# Mutations in a minibinder against a Virgisporangium sulfate transporter

The target is a sulfate transporter from Virgisporangium, possibly a single domain of it.

Target sequence: MKALQSTVDGELTIVTVAAQNQRLQALLTGDAAVSVDLSGVTEVDTAGLQVLLLAVREAERVGVPLQFHSPSAPVRAVLDLTGLTDEVCSPEMSQA

Starting binder: SMSLEELLDELIEMLETGEFTEEELAEIYEKINEKGGDKINLYFPGYPLDVEDIREVQLELAKIFKRIVEKQ

Predicted starting complex, target first:
């Protein structure tokens, strides 16, 4: 596999968002595509959701392919509430 | 004082028009966070999340949260 594999574990909330954003943004500075497993996320709020959206937009801006996958129950709940599942986690393959 | 819905309306207008100072934006985020509790924490530019697309992300989320607030 050529993609960099990473995870987000623990809280993705206002308490942790600076550290979590720093980690995610650092992954986007390299040359490799990035795949991020969200199954370990135990709690997420709106601040955490901003971090995910910012990562998606930064990856697009700098041309690094980024995929978030395997959202945990808390992540799925916030994405369902906001209607953002497709923007954050939906690969084209589910459509085609 | 303004309701959460009114604060979100004002934030949306500010972000759509771009007519605001950094102080005005920071002030409205603080008010929204006070009224919205821990589930509607919108960050303003210049916090550790200082990236180019933050304004568009914040506008998208503000519109989403306005709809959630309206739904009860």
């Amino acid at each position: 596999m050529k993609a960099l594999q990473s995870t987000v574990d623990g809280e993705l909330t206002i308490v942790t968002v600076a550290a979590q954003n720093q980690r995610l943004q650092a992954l986007l500075t390299g040359d490799a595509a990035v795949s991020v497993d969200l199954s370990g996320v135990t709690e997420v709020d709106t601040a955490g959701l901003q971090v995910l959206l910012l990562a998606v937009r930064e990856a697009e801006r700098v041309g690094v392919p980024l995929q978030f996958h395997s959202p945990s129950a808390p992540v799925r709940a916030v994405l369902d509430l906001t209607g953002l599942t497709d923007e954050v986690c939906s690969p084209e393959m589910s459509q085609a | 004082s303004m309701s959460l819905e009114e604060l979100l309306d004002e934030l949306i207008e500010m972000l759509e028009t771009g007519e605001f100072t950094e102080e005005e934006l920071a002030e409205i985020y603080e008010k929204i966070n006070e009224k919205g509790g821990d589930k509607i924490n919108l960050y303003f530019p210049g916090y550790p999340l200082d990236v180019e697309d933050i304004r568009e992300v914040q506008l998208e989320l503000a519109k989403i949260f306005k709809r959630i607030v309206e739904k009860q």

All structures and binding effects described here are computed rather than measured.

## N41K

The binder loop mutation N41K raises predicted affinity, and this design becomes the incumbent. N41 packs against target I14, whereas the lysine finds no steady partner, so the contacts leave the gain unexplained.

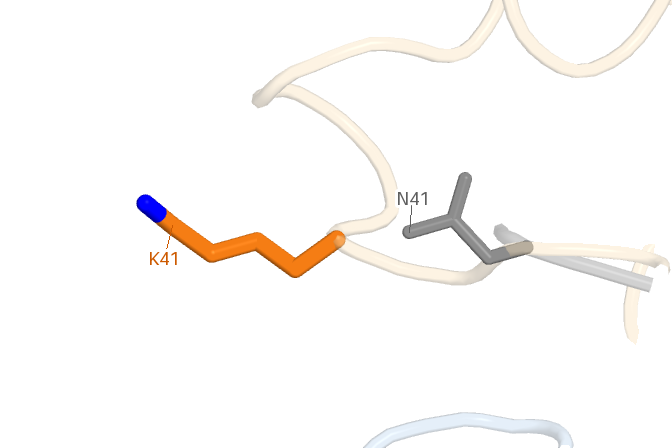
N41K, with the old binder overlaid on the new pose, old side chain gray and new orange; target residues, otherwise blue, are too distant to appear. Each close-up shows one of several predicted models, with close polar atoms joined by dashes; the discussion ignores those that don't recur across predictions.

## E60V

With E60V in the binder's third helix, computed binding goes down. Valine removes a like charge near target E87 and only grazes target R57. Relieving that repulsion is evidently not enough, perhaps because glutamate suits the nearby arginine.

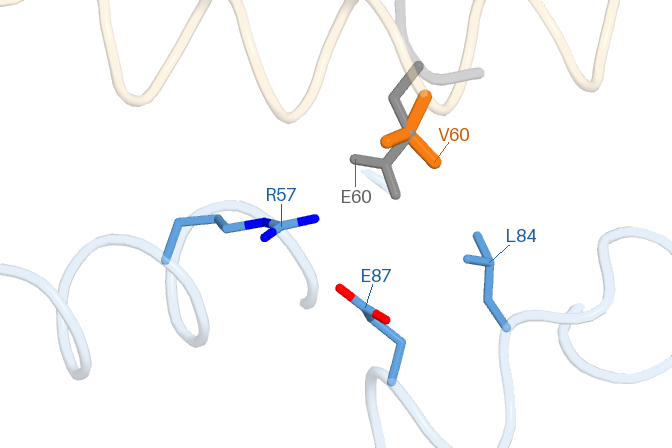
E60V beside target R57, L84 and E87.

## D53T and I64L

Together, the third-helix mutations D53T and I64L are expected to hurt. Threonine packs on target R57, which aspartate only brushes, and leucine retains isoleucine's contacts with target T82 and L84. Binder I54 loses its packing on target L54, but other contacts form, and neither mutation is clearly responsible.

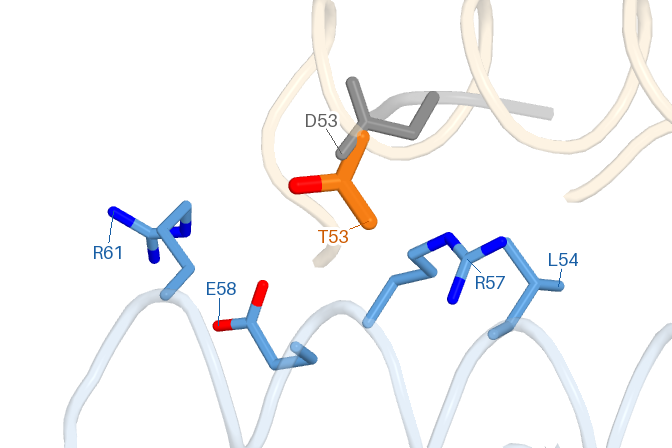
D53T with target L54, R57, E58 and R61.

## Y43G and F65L

Predicted affinity rises with Y43G in the loop and F65L in the third helix, and both are carried forward. Y43 makes only glancing contacts in the incumbent, while G43 hydrogen-bonds through its backbone to target Q50. L65 keeps phenylalanine's packing on target T46.

Binder K39 and P45 gain hydrogen bonds to target V44 and N21, respectively, and K41 packs on target I14. Removing the tyrosine ring may let the loop settle closer, although the two mutations are not separated.

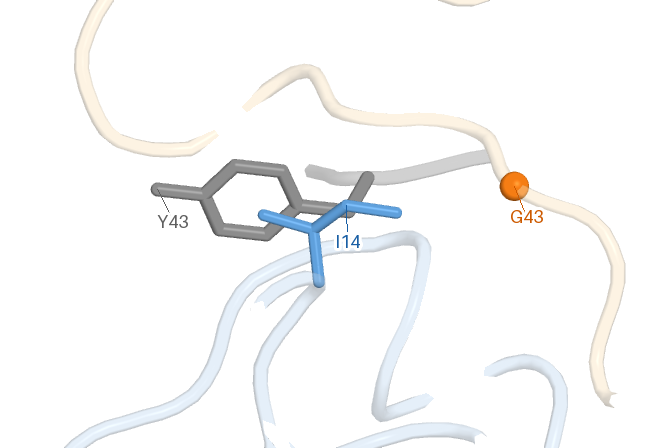
Y43G near target I14, with the old binder overlaid on the new pose.

## Q58M and L65N

The design combining Q58M and L65N in the third helix is far inferior by the score. Methionine loses glutamine's hydrogen bond to target Q50, and polar asparagine gives up most of leucine's contact with target T46. The salt bridge from binder E56 to target R57 also disappears. Either mutation could account for the drop.

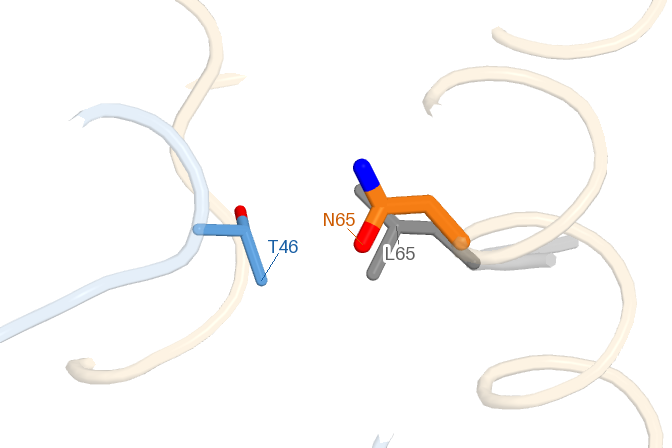
L65N next to target T46.

## G46W

G46W makes the binder less likely to bind, by the model. The loop glycine's backbone hydrogen bond to target N21 is lost, and tryptophan makes no lasting contact. Neighboring P45 also releases target N21, Q50 and L54, suggesting that a bulky residue disturbs the loop's shape.

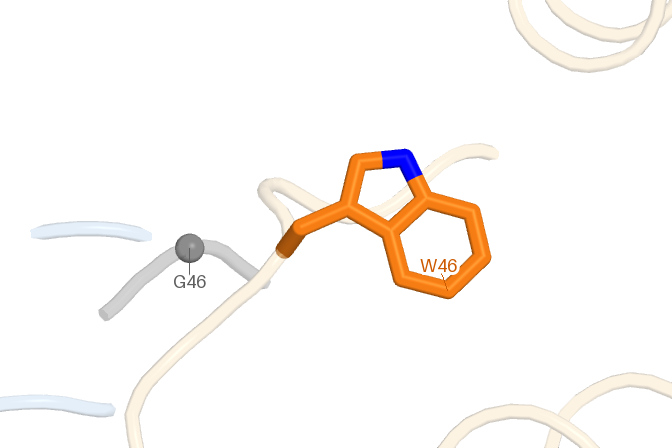
G46W, with no target residue close enough to draw.

## F44V and I68L

Computed binding falls with F44V in the loop and I68L in the third helix. Valine loses phenylalanine's faint contact with target V17, while leucine packs on target L81 as isoleucine does. These small differences do not establish a cause.

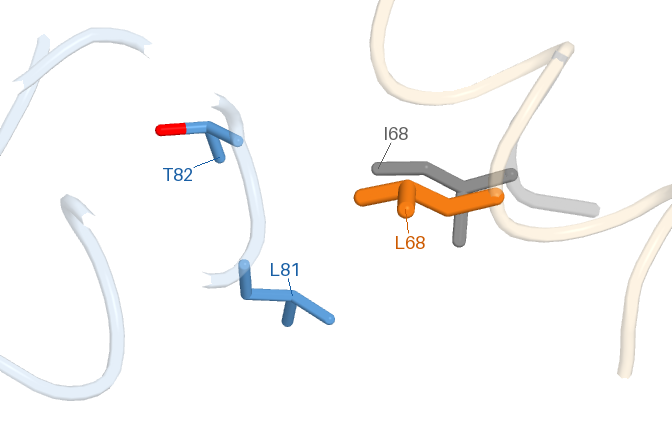
I68L beside target L81 and T82.

## F44Y and I68E

F44Y with I68E leaves predicted affinity about level, and the incumbent stays. Tyrosine skims target V17 just as phenylalanine does. Glutamate largely withdraws from target L81, and the loop loses hydrogen bonds to target V44 and N21. Hydrophobic packing at binder position 68 may therefore be dispensable, unless tyrosine compensates.

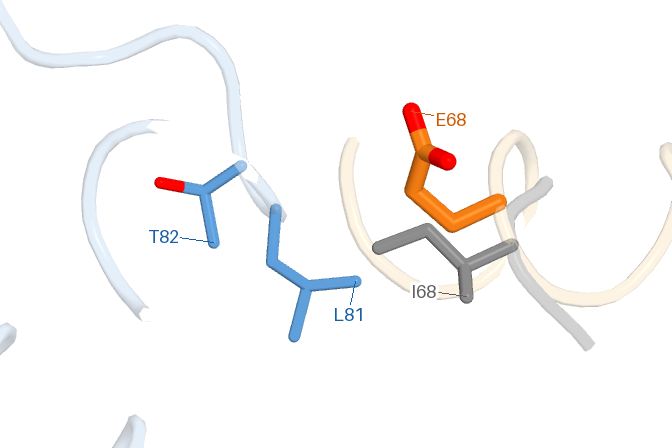
I68E beside target L81 and T82.

## K41L and Y47H

The loop mutations K41L and Y47H send computed binding sharply down. L41 preserves lysine's backbone hydrogen bonds to target T46 and A47 and its packing on target D45, but no longer reaches target I14. Position 47 remains peripheral, grazing target N21 and Q25 instead of N21 and Q22. Lysine's length, or its charge near the aspartate, may matter, though its role is not isolated.

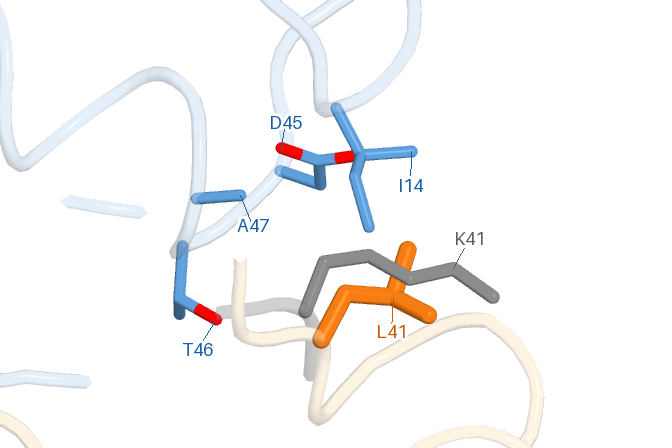
K41L among target I14, D45, T46 and A47.

## L42I and L49V

L42I and L49V, both in the loop, give a design superior by the score, which replaces the incumbent. Position 42 still lightly touches target I14 and A47. The shorter V49 leaves target Q25 but holds L54, while binder P48 and D53 gain packing on target Q22 and R57, respectively. The benefit may come from this adjusted fit.

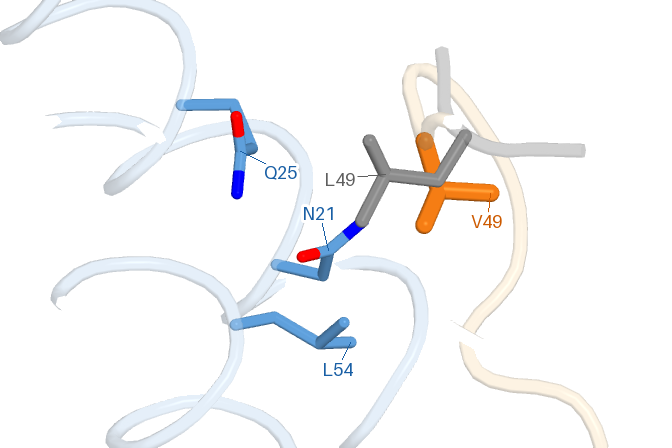
L49V with target N21, Q25 and L54.

## Q58M

Q58M alone lowers predicted affinity steeply. Methionine packs on target Q50 but cannot reproduce glutamine's hydrogen bond, and binder V57 and P48 lose contacts with target Q50 and Q22, respectively. The amide pairing appears important, and this mutation could suffice to explain the earlier loss alongside L65N.

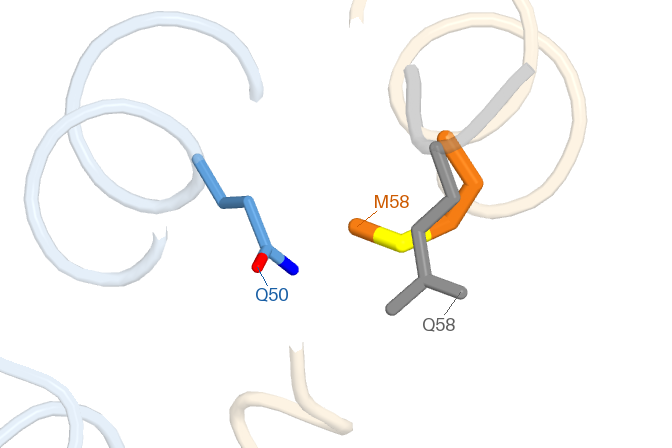
Q58M facing target Q50.

## K39L and G46L

By the model, the loop pair K39L and G46L makes binding less likely. L39 keeps the backbone hydrogen bonds to target T46 but loses lysine's bond to the backbone of target V44. L46 packs on target V17, N21, Q50 and L54, where glycine only brushes N21. Binder P45 and D53 meanwhile lose their packing, so the added bulk may displace useful contacts.

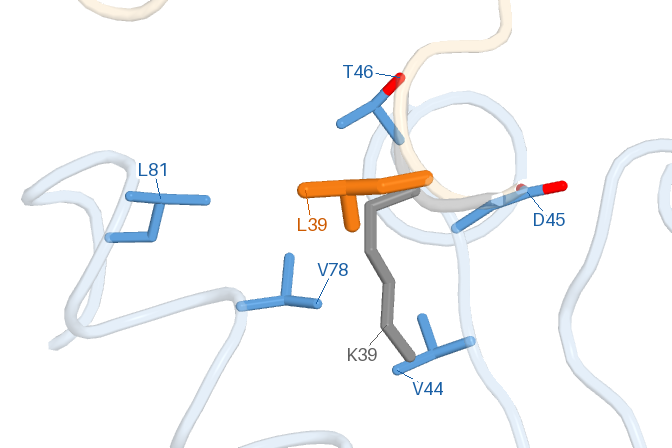
K39L with target V44, D45, T46, V78 and L81.

## G46L and Y47E

G46L combined with Y47E is expected to hurt. Both loop positions lose their light contacts around target N21. Binder P45 and V49 also leave target L54, and P48 leaves target Q22. As with tryptophan, replacing G46 seems to unsettle the loop, although the glutamate may contribute.

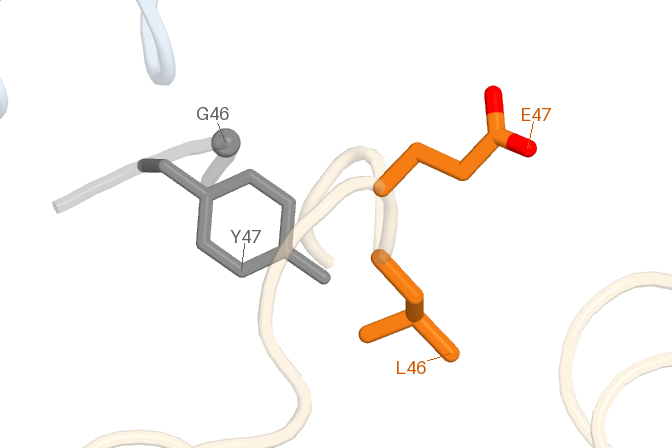
G46L and Y47E, with the old binder overlaid on the new pose and no target residue in range.

## P45N and D53T

Predicted affinity falls with P45N and D53T. Asparagine exchanges proline's packing on target Q50 and L54 for a faint touch on target A18. Threonine keeps contact with target R57 and removes a like charge near target E58, but binder E56 loses its salt bridge to that arginine. New packing by binder F44 apparently fails to compensate.

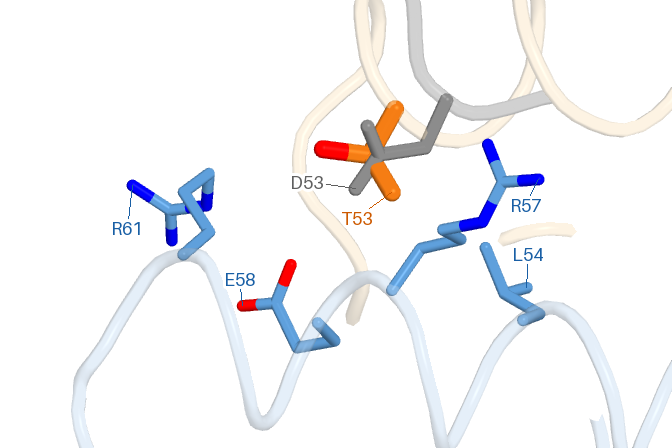
D53T near target L54, R57, E58 and R61.

## K39L and I54M

Computed binding goes up when K39L accompanies I54M in the third helix, and both join the incumbent. L39 again keeps the backbone bonds to target T46, now replacing the hydrogen bond to target V44 with packing on hydrophobic V78 and L81. M54, like isoleucine, only skims target L54. The new packing is a plausible cause, but it is absent alongside G46L, so any benefit of leucine seems to depend on context.

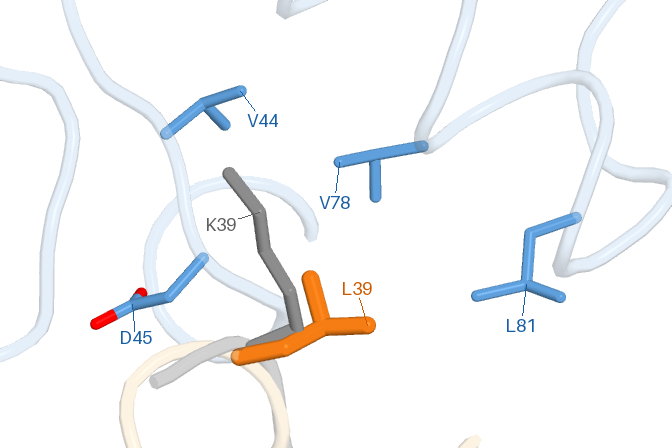
K39L beside target V44, D45, V78 and L81.

## P45G and L65E

With P45G and L65E, the design is far less likely to bind, by the model. P45 packs on target L54 and L65 on target T46, but the variant has no reliable bound structure to compare. Added loop flexibility and a charge at a packing site are both possible causes.

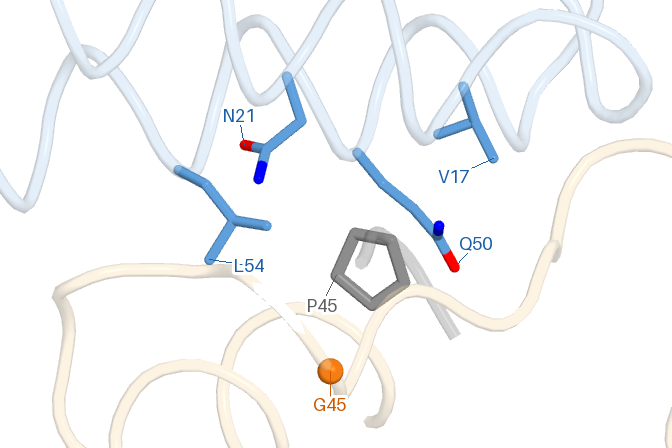
P45G near target V17, N21, Q50 and L54, with the variant overlaid on the earlier pose.

## L39W and I40L

The loop mutations L39W and I40L are expected to make little difference, and neither is retained. Tryptophan packs on target T46 and L81 instead of V78 and L81, preserving the backbone-to-backbone bond with T46. Position 40 grazes that threonine either way. This site appears to tolerate a larger hydrophobic residue.

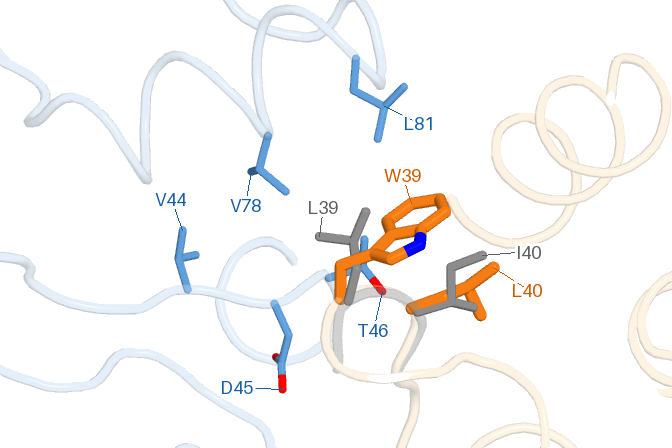
L39W and I40L with target V44, D45, T46, V78 and L81.

## P48L and V57D

Predicted affinity drops heavily with P48L in the loop and V57D in the third helix. Leucine loses proline's packing on target Q22 and Q25 and its backbone bond to target N21. Aspartate gains a salt bridge to target R57 but abandons valine's contacts with target Q50, L53 and L54, a largely hydrophobic patch ill suited to a charge. Binder D50 also loses its salt bridge to target R61.

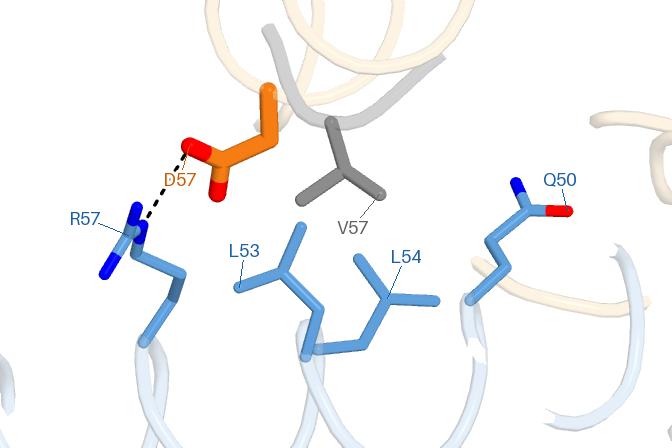
V57D against target Q50, L53, L54 and R57.

## The final design

The best design carries K39L, N41K, L42I, Y43G, L49V, I54M and F65L. It is far superior to the start by the score, and its interface is predicted with confidence.

Final binder: SMSLEELLDELIEMLETGEFTEEELAEIYEKINEKGGDLIKIGFPGYPVDVEDMREVQLELAKILKRIVEKQ

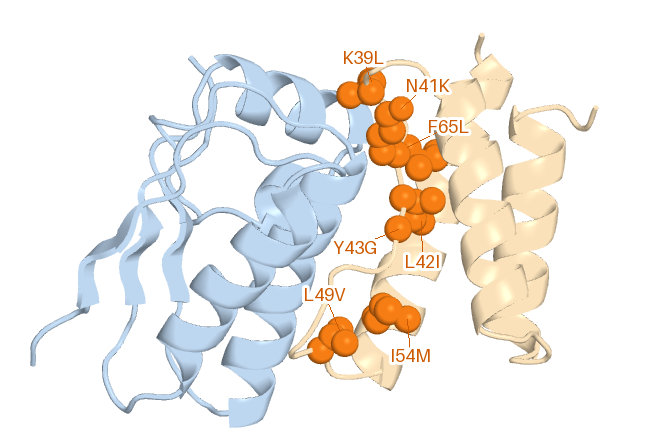
The final complex, with the target pale blue, the binder pale orange and mutated side chains as orange spheres.

## What the target wants from a binder

The predictions favor a loop that binds through its backbone, with binder L39 and K41 hydrogen-bonding to target T46 and A47, G43 to target Q50, and G46 and P48 to target N21. They support lysine at 41 and glycine at 46. Prolines at 45 and 48 and a hydrophobic residue at 39, facing target V78 and L81, also seem suitable, though these are tested only in pairs.

In the third helix, the clearest preference is for Q58, hydrogen-bonded to target Q50. Binder V57, L61, I64 and L65 supply nonpolar packing across target T46, L53, L54, T82 and L84, while I68 appears more tolerant. Acidic E56 and E60 pair with target R57, and loop residue D50 with target R61.

The predictions disfavor methionine at binder position 58, bulk at 46 and valine at 60. Evidence from paired mutations also argues against polar or charged replacements at 57 and 65, and against removing either loop proline.